Scientist: The target is a surface-adhesin protein E-like domain-containing protein from Pasteurellaceae: MKKLLFVIIGLALSACSTPSQTKDEGVALTPPQKTEKGFIRLSPKSQYYVDGSSIWVDSEKKNLINFDTVINLHRGHHIYTEATDKVSRSIRQHKVLDCQTYRLTHIDSYIYSDFWGQGLVFMPKKQANRSVFLREGSSLGTIGQILCANYYKN

The starting binder is a 72-residue minibinder: EEEYEVKSESGNTLTVTIKDNTLTFSFNGEEVFEITVDDEELEYFKSSPYFRTYLHALAFADDAEEVKEILN

Structure prediction before any mutation:
């Protein structure tokens, strides 16, 4: 952080400039080809998953399905100040699906040093929760129908 | 006014344009997300290595709808 901040500060002092000079392409990664046990792949073209072990329903709010999505990264960055040899390898996000409306709510997002949302965690500054209505046939839309069929109709 | 662009080996382009503390995300030329932040949040976003990790993740998304799902 300190060395990176020093470089960024130096660039900021030189101009209110176009940020193309601040790009960092990161470390190239090879995401695992085989899907980890308990994970559900959401797309044949991307490294986007649901962690099947993360699914839960609050007994008081039975229409709300909580689950984590995981993205295995093709590019990692040095973001762990206490482990400078580590790079980001996956993003884990906590989502809530309302099975009555198909409204998806983003709760939080954490960046992990190992694939599958494991290892050292970087916790970004929290932003306000956001929501979107899942589109039928989208990456999460198809899984959302399955989740609601299995957990909401119980 | 600032612009960040990441191109993936999967052939996608993720663009973030920053103007007047508003960040506009575009995937392959389609605007997919917009957020307005205060000065402290903007500086955090621009200075944080987390921003780079997210940009690259979004550039490898399957389509614009997947980008929206990741961001929302």
């Amino acid at each position: 952080m300190k060395k990176l901040l020093f470089v960024i500060i130096g660039l900021a002092l030189s101009a209110c400039s176009t940020p193309s000079q601040t790009k960092d392409e990161g470390v190239a990664l090879t995401p695992p080809q085989k899907t980890e046990k308990g994970f559900i792949r959401l797309s044949p073209k991307s490294q986007y998953y649901v962690d099947g072990s993360s699914i839960w329903v609050d007994s008081e709010k039975k229409n709300l399905i909580n689950f984590d999505t995981v993205i295995n990264l093709h590019r990692g960055h040095h973001i762990y100040t206490e482990a400078t040899d580590k790079v980001s390898r996956s993003i884990r996000q906590h989502k809530v699906l309302d099975c009555q409306t198909y409204r998806l709510t983003h709760i939080d997002s954490y960046i992990y040093s190992d694939f599958w949302g494991q290892g050292l965690v970087f916790m970004p500054k929290k932003q306000a929760n956001r929501s979107v209505f899942l589109r039928e046939g989208s990456s999460l839309g198809t899984i959302g129908q399955i989740l609601c069929a299995n957990y909401y109709k119980n | 006014e600032e612009e960040y662009e990441v191109k993936s080996e999967s052939g996608n382009t993720l663009t973030v344009t920053i103007k007047d503390n508003t960040l506009t995300f575009s995937f392959n030329g389609e605007e997919v997300f917009e957020i307005t932040v205060d000065d402290e949040e903007l500086e955090y976003f621009k200075s944080s290595p987390y921003f780079r990790t997210y940009l690259h993740a979004l550039a490898f998304a399957d389509d614009a709808e997947e980008v929206k799902e990741i961001l929302n």

Where do they meet?

Colleague: The binder's second helix lies against target I91 and I111 and the loop carrying H74 and H77. Its third helix reaches target Y48 and the stretch from S138 to L140, while its first helix meets K125 and its fourth strand meets R130. All structures and binding effects here are computed, not measured.

Scientist: The first trial is E2F+A57V. Binder E2 has no steady target contact, and A57 only grazes target I71, L73 and I91. If built, would this variant beat the starting design?

Colleague: Probably not; it is predicted to fall far short. The model cannot place it confidently on the target. Valine may crowd a spot that suits alanine, but the two replacements cannot be separated.

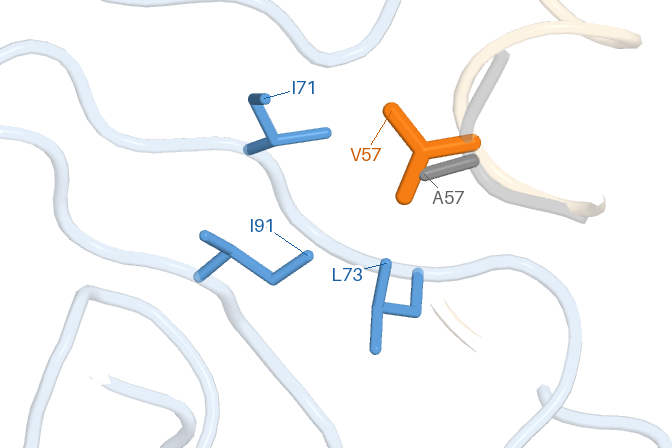
Binder A57V near target I71, L73 and I91, with the old side chain gray, the new one orange and target residues blue. Here and below, any dashes link polar atoms that lie close in one sampled model; a bond that most other predictions lack is treated as absent in the text.

Scientist: In F60D+K68Y, binder F60 rests against target H74, and K68 has no lasting contact. What happens to predicted binding?

Colleague: It likely goes up, and this becomes the current lead. D60 adds a hydrogen bond to H74, Y68 packs against target V132, and the binder shifts. A polar partner for histidine and a ring against valine both make sense, though neither can be credited alone.

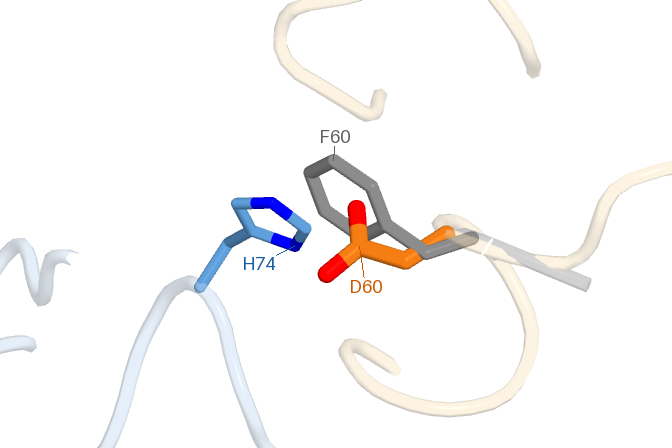
Binder F60D beside target H74.

Scientist: Binder E69 touches target Y48 and L140 and hydrogen-bonds to S138 and the backbone of S139 and L140. Its own backbone bonds to target K95. Is E69P an improvement over the current lead?

Colleague: No, it's predicted to be a large step backward. Proline keeps the K95 bond and L140 contact but loses the rest. It cannot supply glutamate's side-chain hydrogen bonds, and it may also distort the helix.

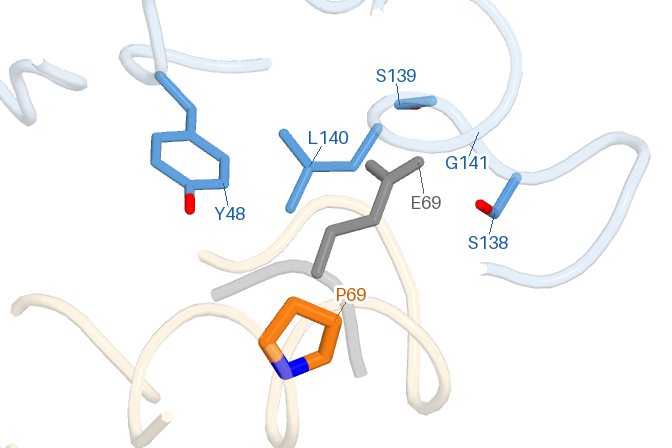
Binder E69P with target Y48 and S138 through G141.

Scientist: Binder T53 hydrogen-bonds to target S88 and sits against I91 and I111. Tell me what T53V does to affinity.

Colleague: The prediction is that it raises it, so V53 joins the current lead. Valine packs against target H77, S88, I91 and I111, and in the shifted pose binder E9 forms a salt bridge with target R75. Exchanging a hydroxyl for a methyl preserves the shape and probably suits the greasy isoleucines better.

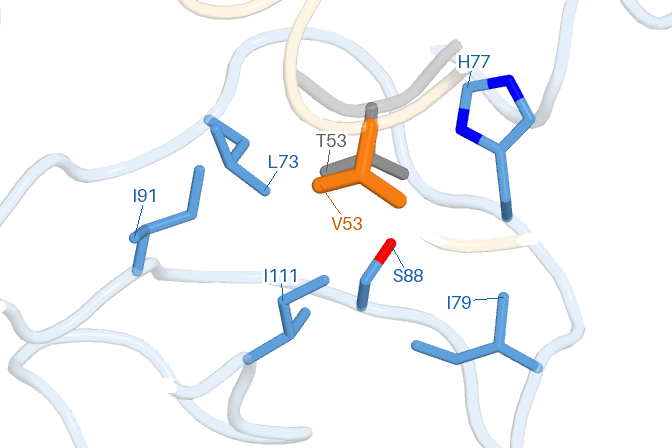
Binder T53V among target L73, H77, I79, S88, I91 and I111.

Scientist: Binder I35, on the fourth strand, leans on target R130. Should I35R be considered a downgrade?

Colleague: Yes, a predicted downgrade. Arginine still touches R130 but brings two positive charges close together, and their repulsion is the likely cost.

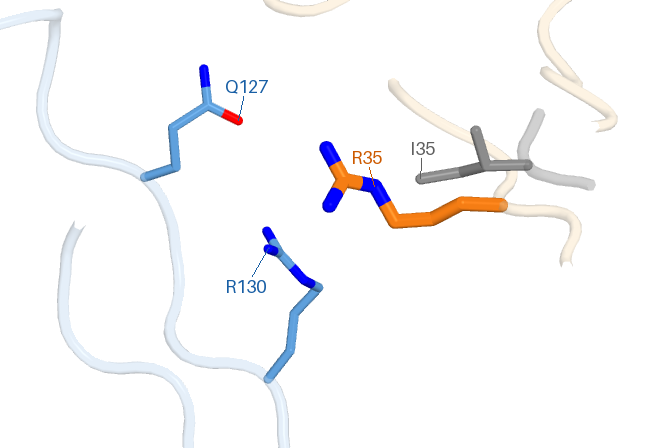
Binder I35R near target Q127 and R130.

Scientist: Take V53Y+D62E. Binder V53 packs against target H77, S88, I91 and I111, while D62 hydrogen-bonds to target S43 and touches S43 and K45. Does binding rise?

Colleague: No, it is expected to fall sharply. Y53 touches target H77 and I79 but leaves S88, I91 and I111, and E62 keeps only K45. Binder Y54 and D60 also lose their hydrogen bonds to target S109 and H74. Tyrosine may be too large for valine's niche, though this pair alone cannot establish that.

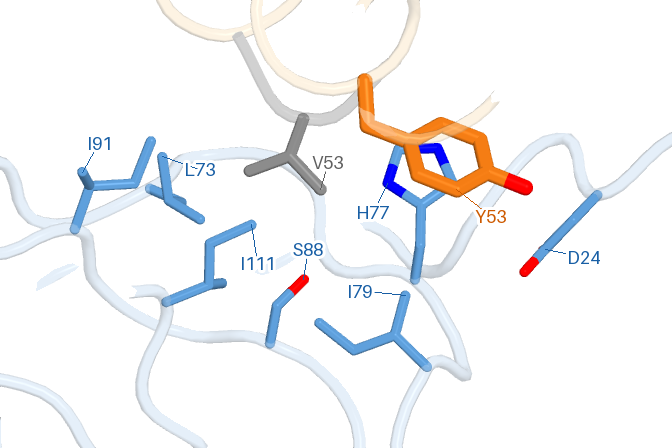
Binder V53Y with target D24, L73, H77, I79, S88, I91 and I111.

Scientist: Binder F33 also lies against target R130. Would an F33D variant be predicted to bind better than the current lead?

Colleague: No; they're expected to be even, so F33 stays. Aspartate forms a salt bridge with R130, but the ring is gone and binder Y54 loses a hydrogen bond to target S109. Gains and losses may cancel.

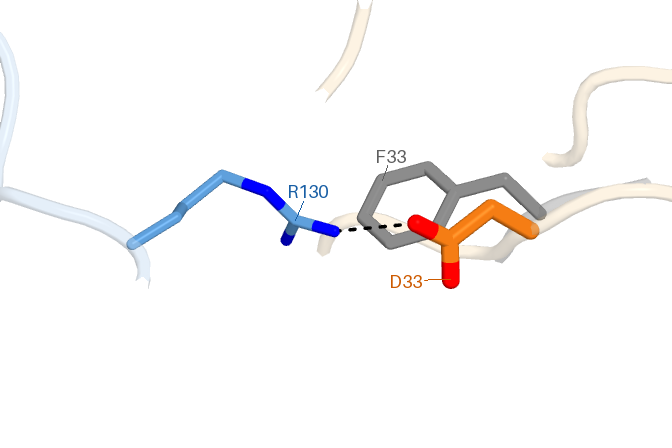
Binder F33D beside target R130.

Scientist: Binder Y44 packs against target K125 and hydrogen-bonds to its backbone. What happens to modelled binding with Y44E?

Colleague: It likely stays put, and the replacement is not kept. Glutamate preserves both interactions, which suggests the ring is dispensable. Binder D38 and E41 also reach target K126, without evident benefit.

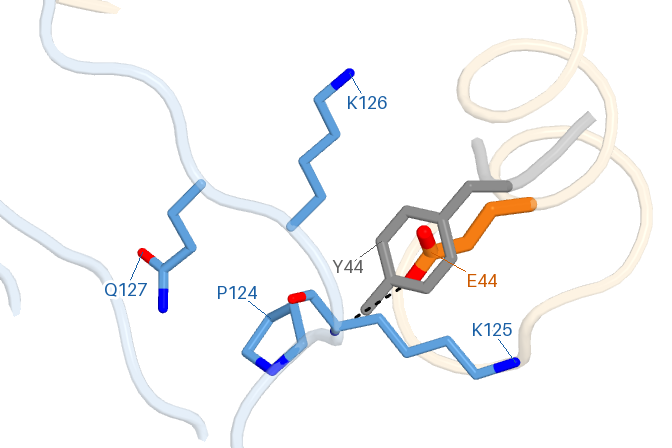
Binder Y44E with target P124, K125, K126 and Q127.

Scientist: Binder Y50 covers target I111, F122 and P124. Is Y50E an improvement?

Colleague: No, it's modelled as on par, so the current lead stands. Glutamate retains F122 and P124 but loses I111. That a charged residue does as well on this nonpolar patch suggests tyrosine offers little net benefit.

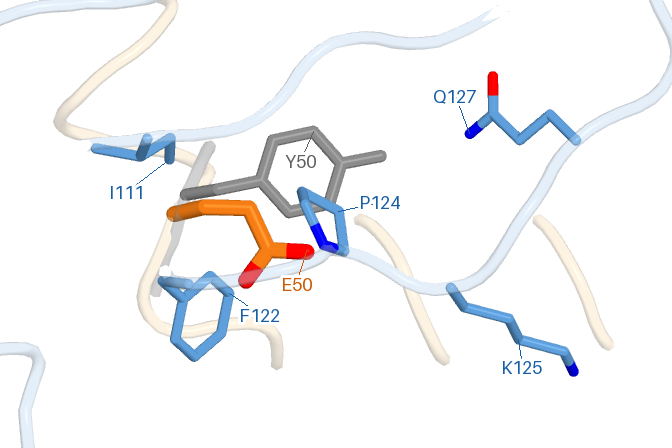
Binder Y50E near target I111, F122, P124, K125 and Q127.

Scientist: In Y4K+E40Q, binder Y4 touches target Q21, and E40 forms a salt bridge with target K125. What does the pair do to affinity?

Colleague: It leaves predicted affinity about unchanged, and neither replacement carries forward. K4 has no steady contact, and Q40 merely brushes K125. Both original interactions appear expendable, unless opposing effects mask each other.

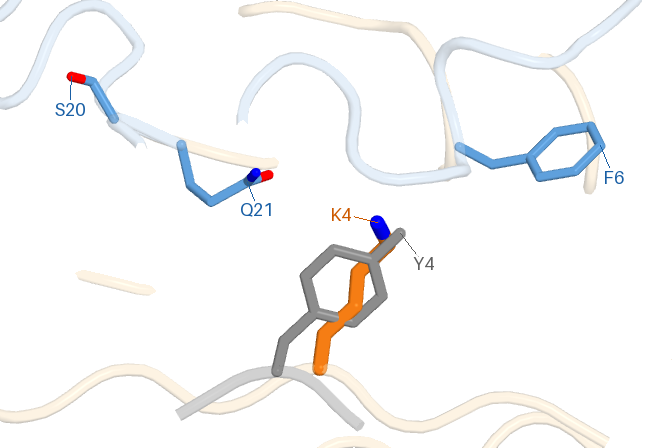
Binder Y4K near target F6, S20 and Q21.

Scientist: Now D62E comes alone, at the binder position that meets target S43 and K45. Is that a downgrade?

Colleague: No, essentially a lateral move in the predictions, so D62 remains. The longer acid still hydrogen-bonds to S43 and touches K45. This points to V53Y as the main cause of the earlier pair's large drop.

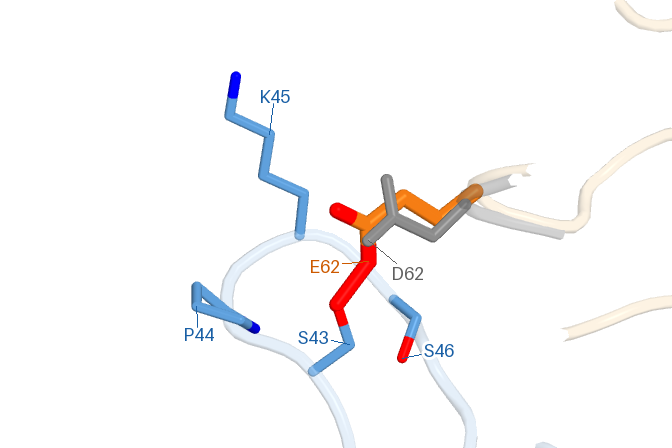
Binder D62E with target S43, P44, K45 and S46.

Scientist: Binder E69 still holds its hydrogen bonds to target S138, S139 and L140. Does binding rise after E69R?

Colleague: No, computed binding falls. Arginine keeps the packing against target Y48 and L140 and the backbone bond to K95, but those other hydrogen bonds disappear. The site probably wants an acceptor for its backbone NH groups, and arginine's side chain is a donor.

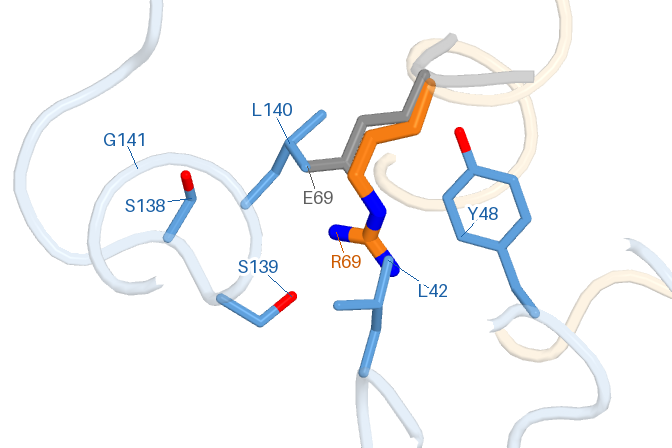
Binder E69R with target L42, Y48 and S138 through G141.

Scientist: Back at binder Y50, against target I111, F122 and P124, would Y50A be expected to outdo the current lead?

Colleague: Most likely, yes, and it becomes the current lead. Alanine touches only P124, but the binder shifts so that its V53 gains target I79 and its H56 gains target E25. Removing bulk may let the helix settle better. Glutamate, longer and charged, apparently offers no such advantage.

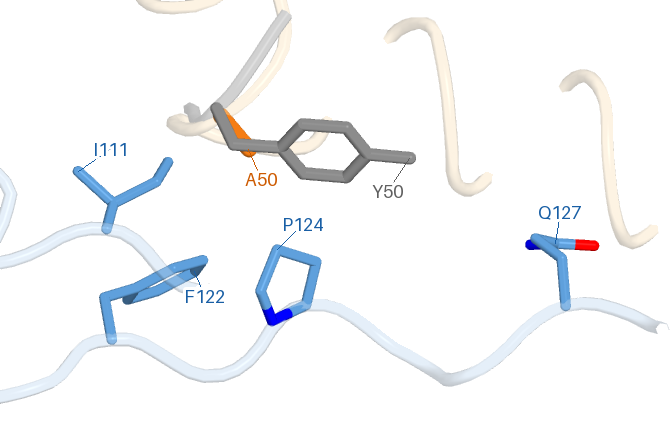
Binder Y50A near target I111, F122, P124 and Q127.

Scientist: In that design, binder D60 simply packs against target H74. What happens to computed binding with D60Q?

Colleague: It likely holds steady, so D60 is retained. Glutamine hydrogen-bonds to the backbone of target N72 and H74 and touches L73 and H74, while binder R52 loses its salt bridge to target D24. Extra hydrogen bonds need not help, perhaps because they replace bonds to water.

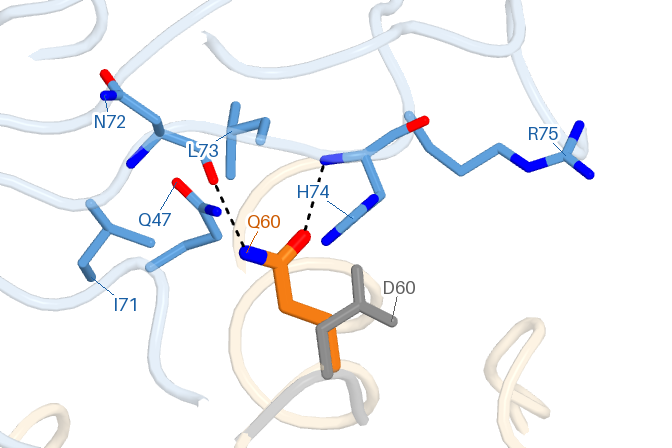
Binder D60Q with target Q47 and I71 through R75.

Scientist: Consider R52I+E69Q. Binder R52 touches target D24 and H77 and has that salt bridge, while E69 bonds to target S138 and the L140 backbone. Is this an improvement?

Colleague: No, it's expected to be on par, and it is not adopted. I52 keeps the packing without the salt bridge. Q69 preserves glutamate's hydrogen bonds and adds one to target S139. With the caution due to a pair, accepting hydrogen bonds seems more important at 69 than carrying a charge.

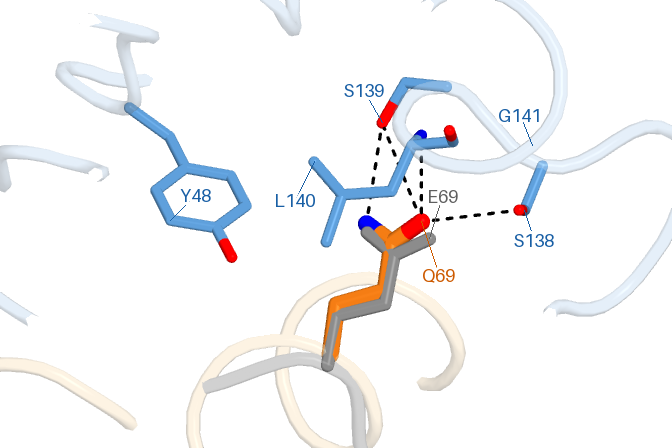
Binder E69Q with target Y48 and S138 through G141.

Scientist: In Y44W+N72R, binder Y44 packs on target K125 and bonds to its backbone. Binder N72 touches target V132 and bonds through its own backbone to K95. Tell me the effect on affinity.

Colleague: The pair lowers predicted affinity. W44 touches target P124 and K125 but loses the hydrogen bond that both tyrosine and glutamate make. R72 keeps the old contacts and adds a backbone bond to target H106, while binder V53 slips off target I79. The lost bond could matter, but either replacement may be responsible.

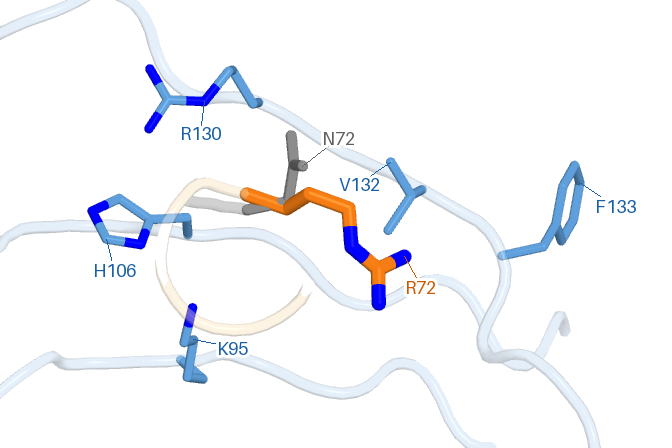
Binder N72R with target K95, H106, R130, V132 and F133.

Scientist: Which design comes out best overall?

Colleague: The one carrying Y50A+T53V+F60D+K68Y, which is predicted to bind far better than the start, with a confidently modelled interface: EEEYEVKSESGNTLTVTIKDNTLTFSFNGEEVFEITVDDEELEYFKSSPAFRVYLHALADADDAEEVYEILN

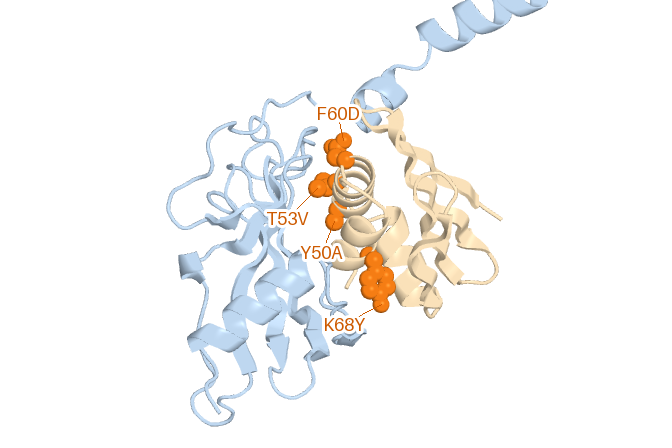
The whole final complex, with the target pale blue, the binder pale orange and the side chains that differ from the start as orange spheres.

Scientist: So what does this target want from a binder?

Colleague: The predictions favor a closely fitting second helix, with a compact nonpolar valine at binder position 53 against target I91 and I111, and a small alanine at 50. Binder Y54 shares that patch and bonds to target S109, though it is never varied. At binder 69, they favor a hydrogen-bond acceptor, glutamate or apparently glutamine, facing target S138 to L140. Aspartate at 60 and tyrosine at 68 are favored as a pair, with glutamine equally acceptable at 60.

Binder positions 33, 44 and 62 tolerate the acidic replacements tried, and the salt bridges from 40 and 52 look optional. The predictions argue against a large ring at 53, proline or arginine at 69, and a positive charge at 35 beside target R130. Enlarging 57 or losing the hydrogen bond from 44 also deserves caution, although that evidence comes only from paired replacements.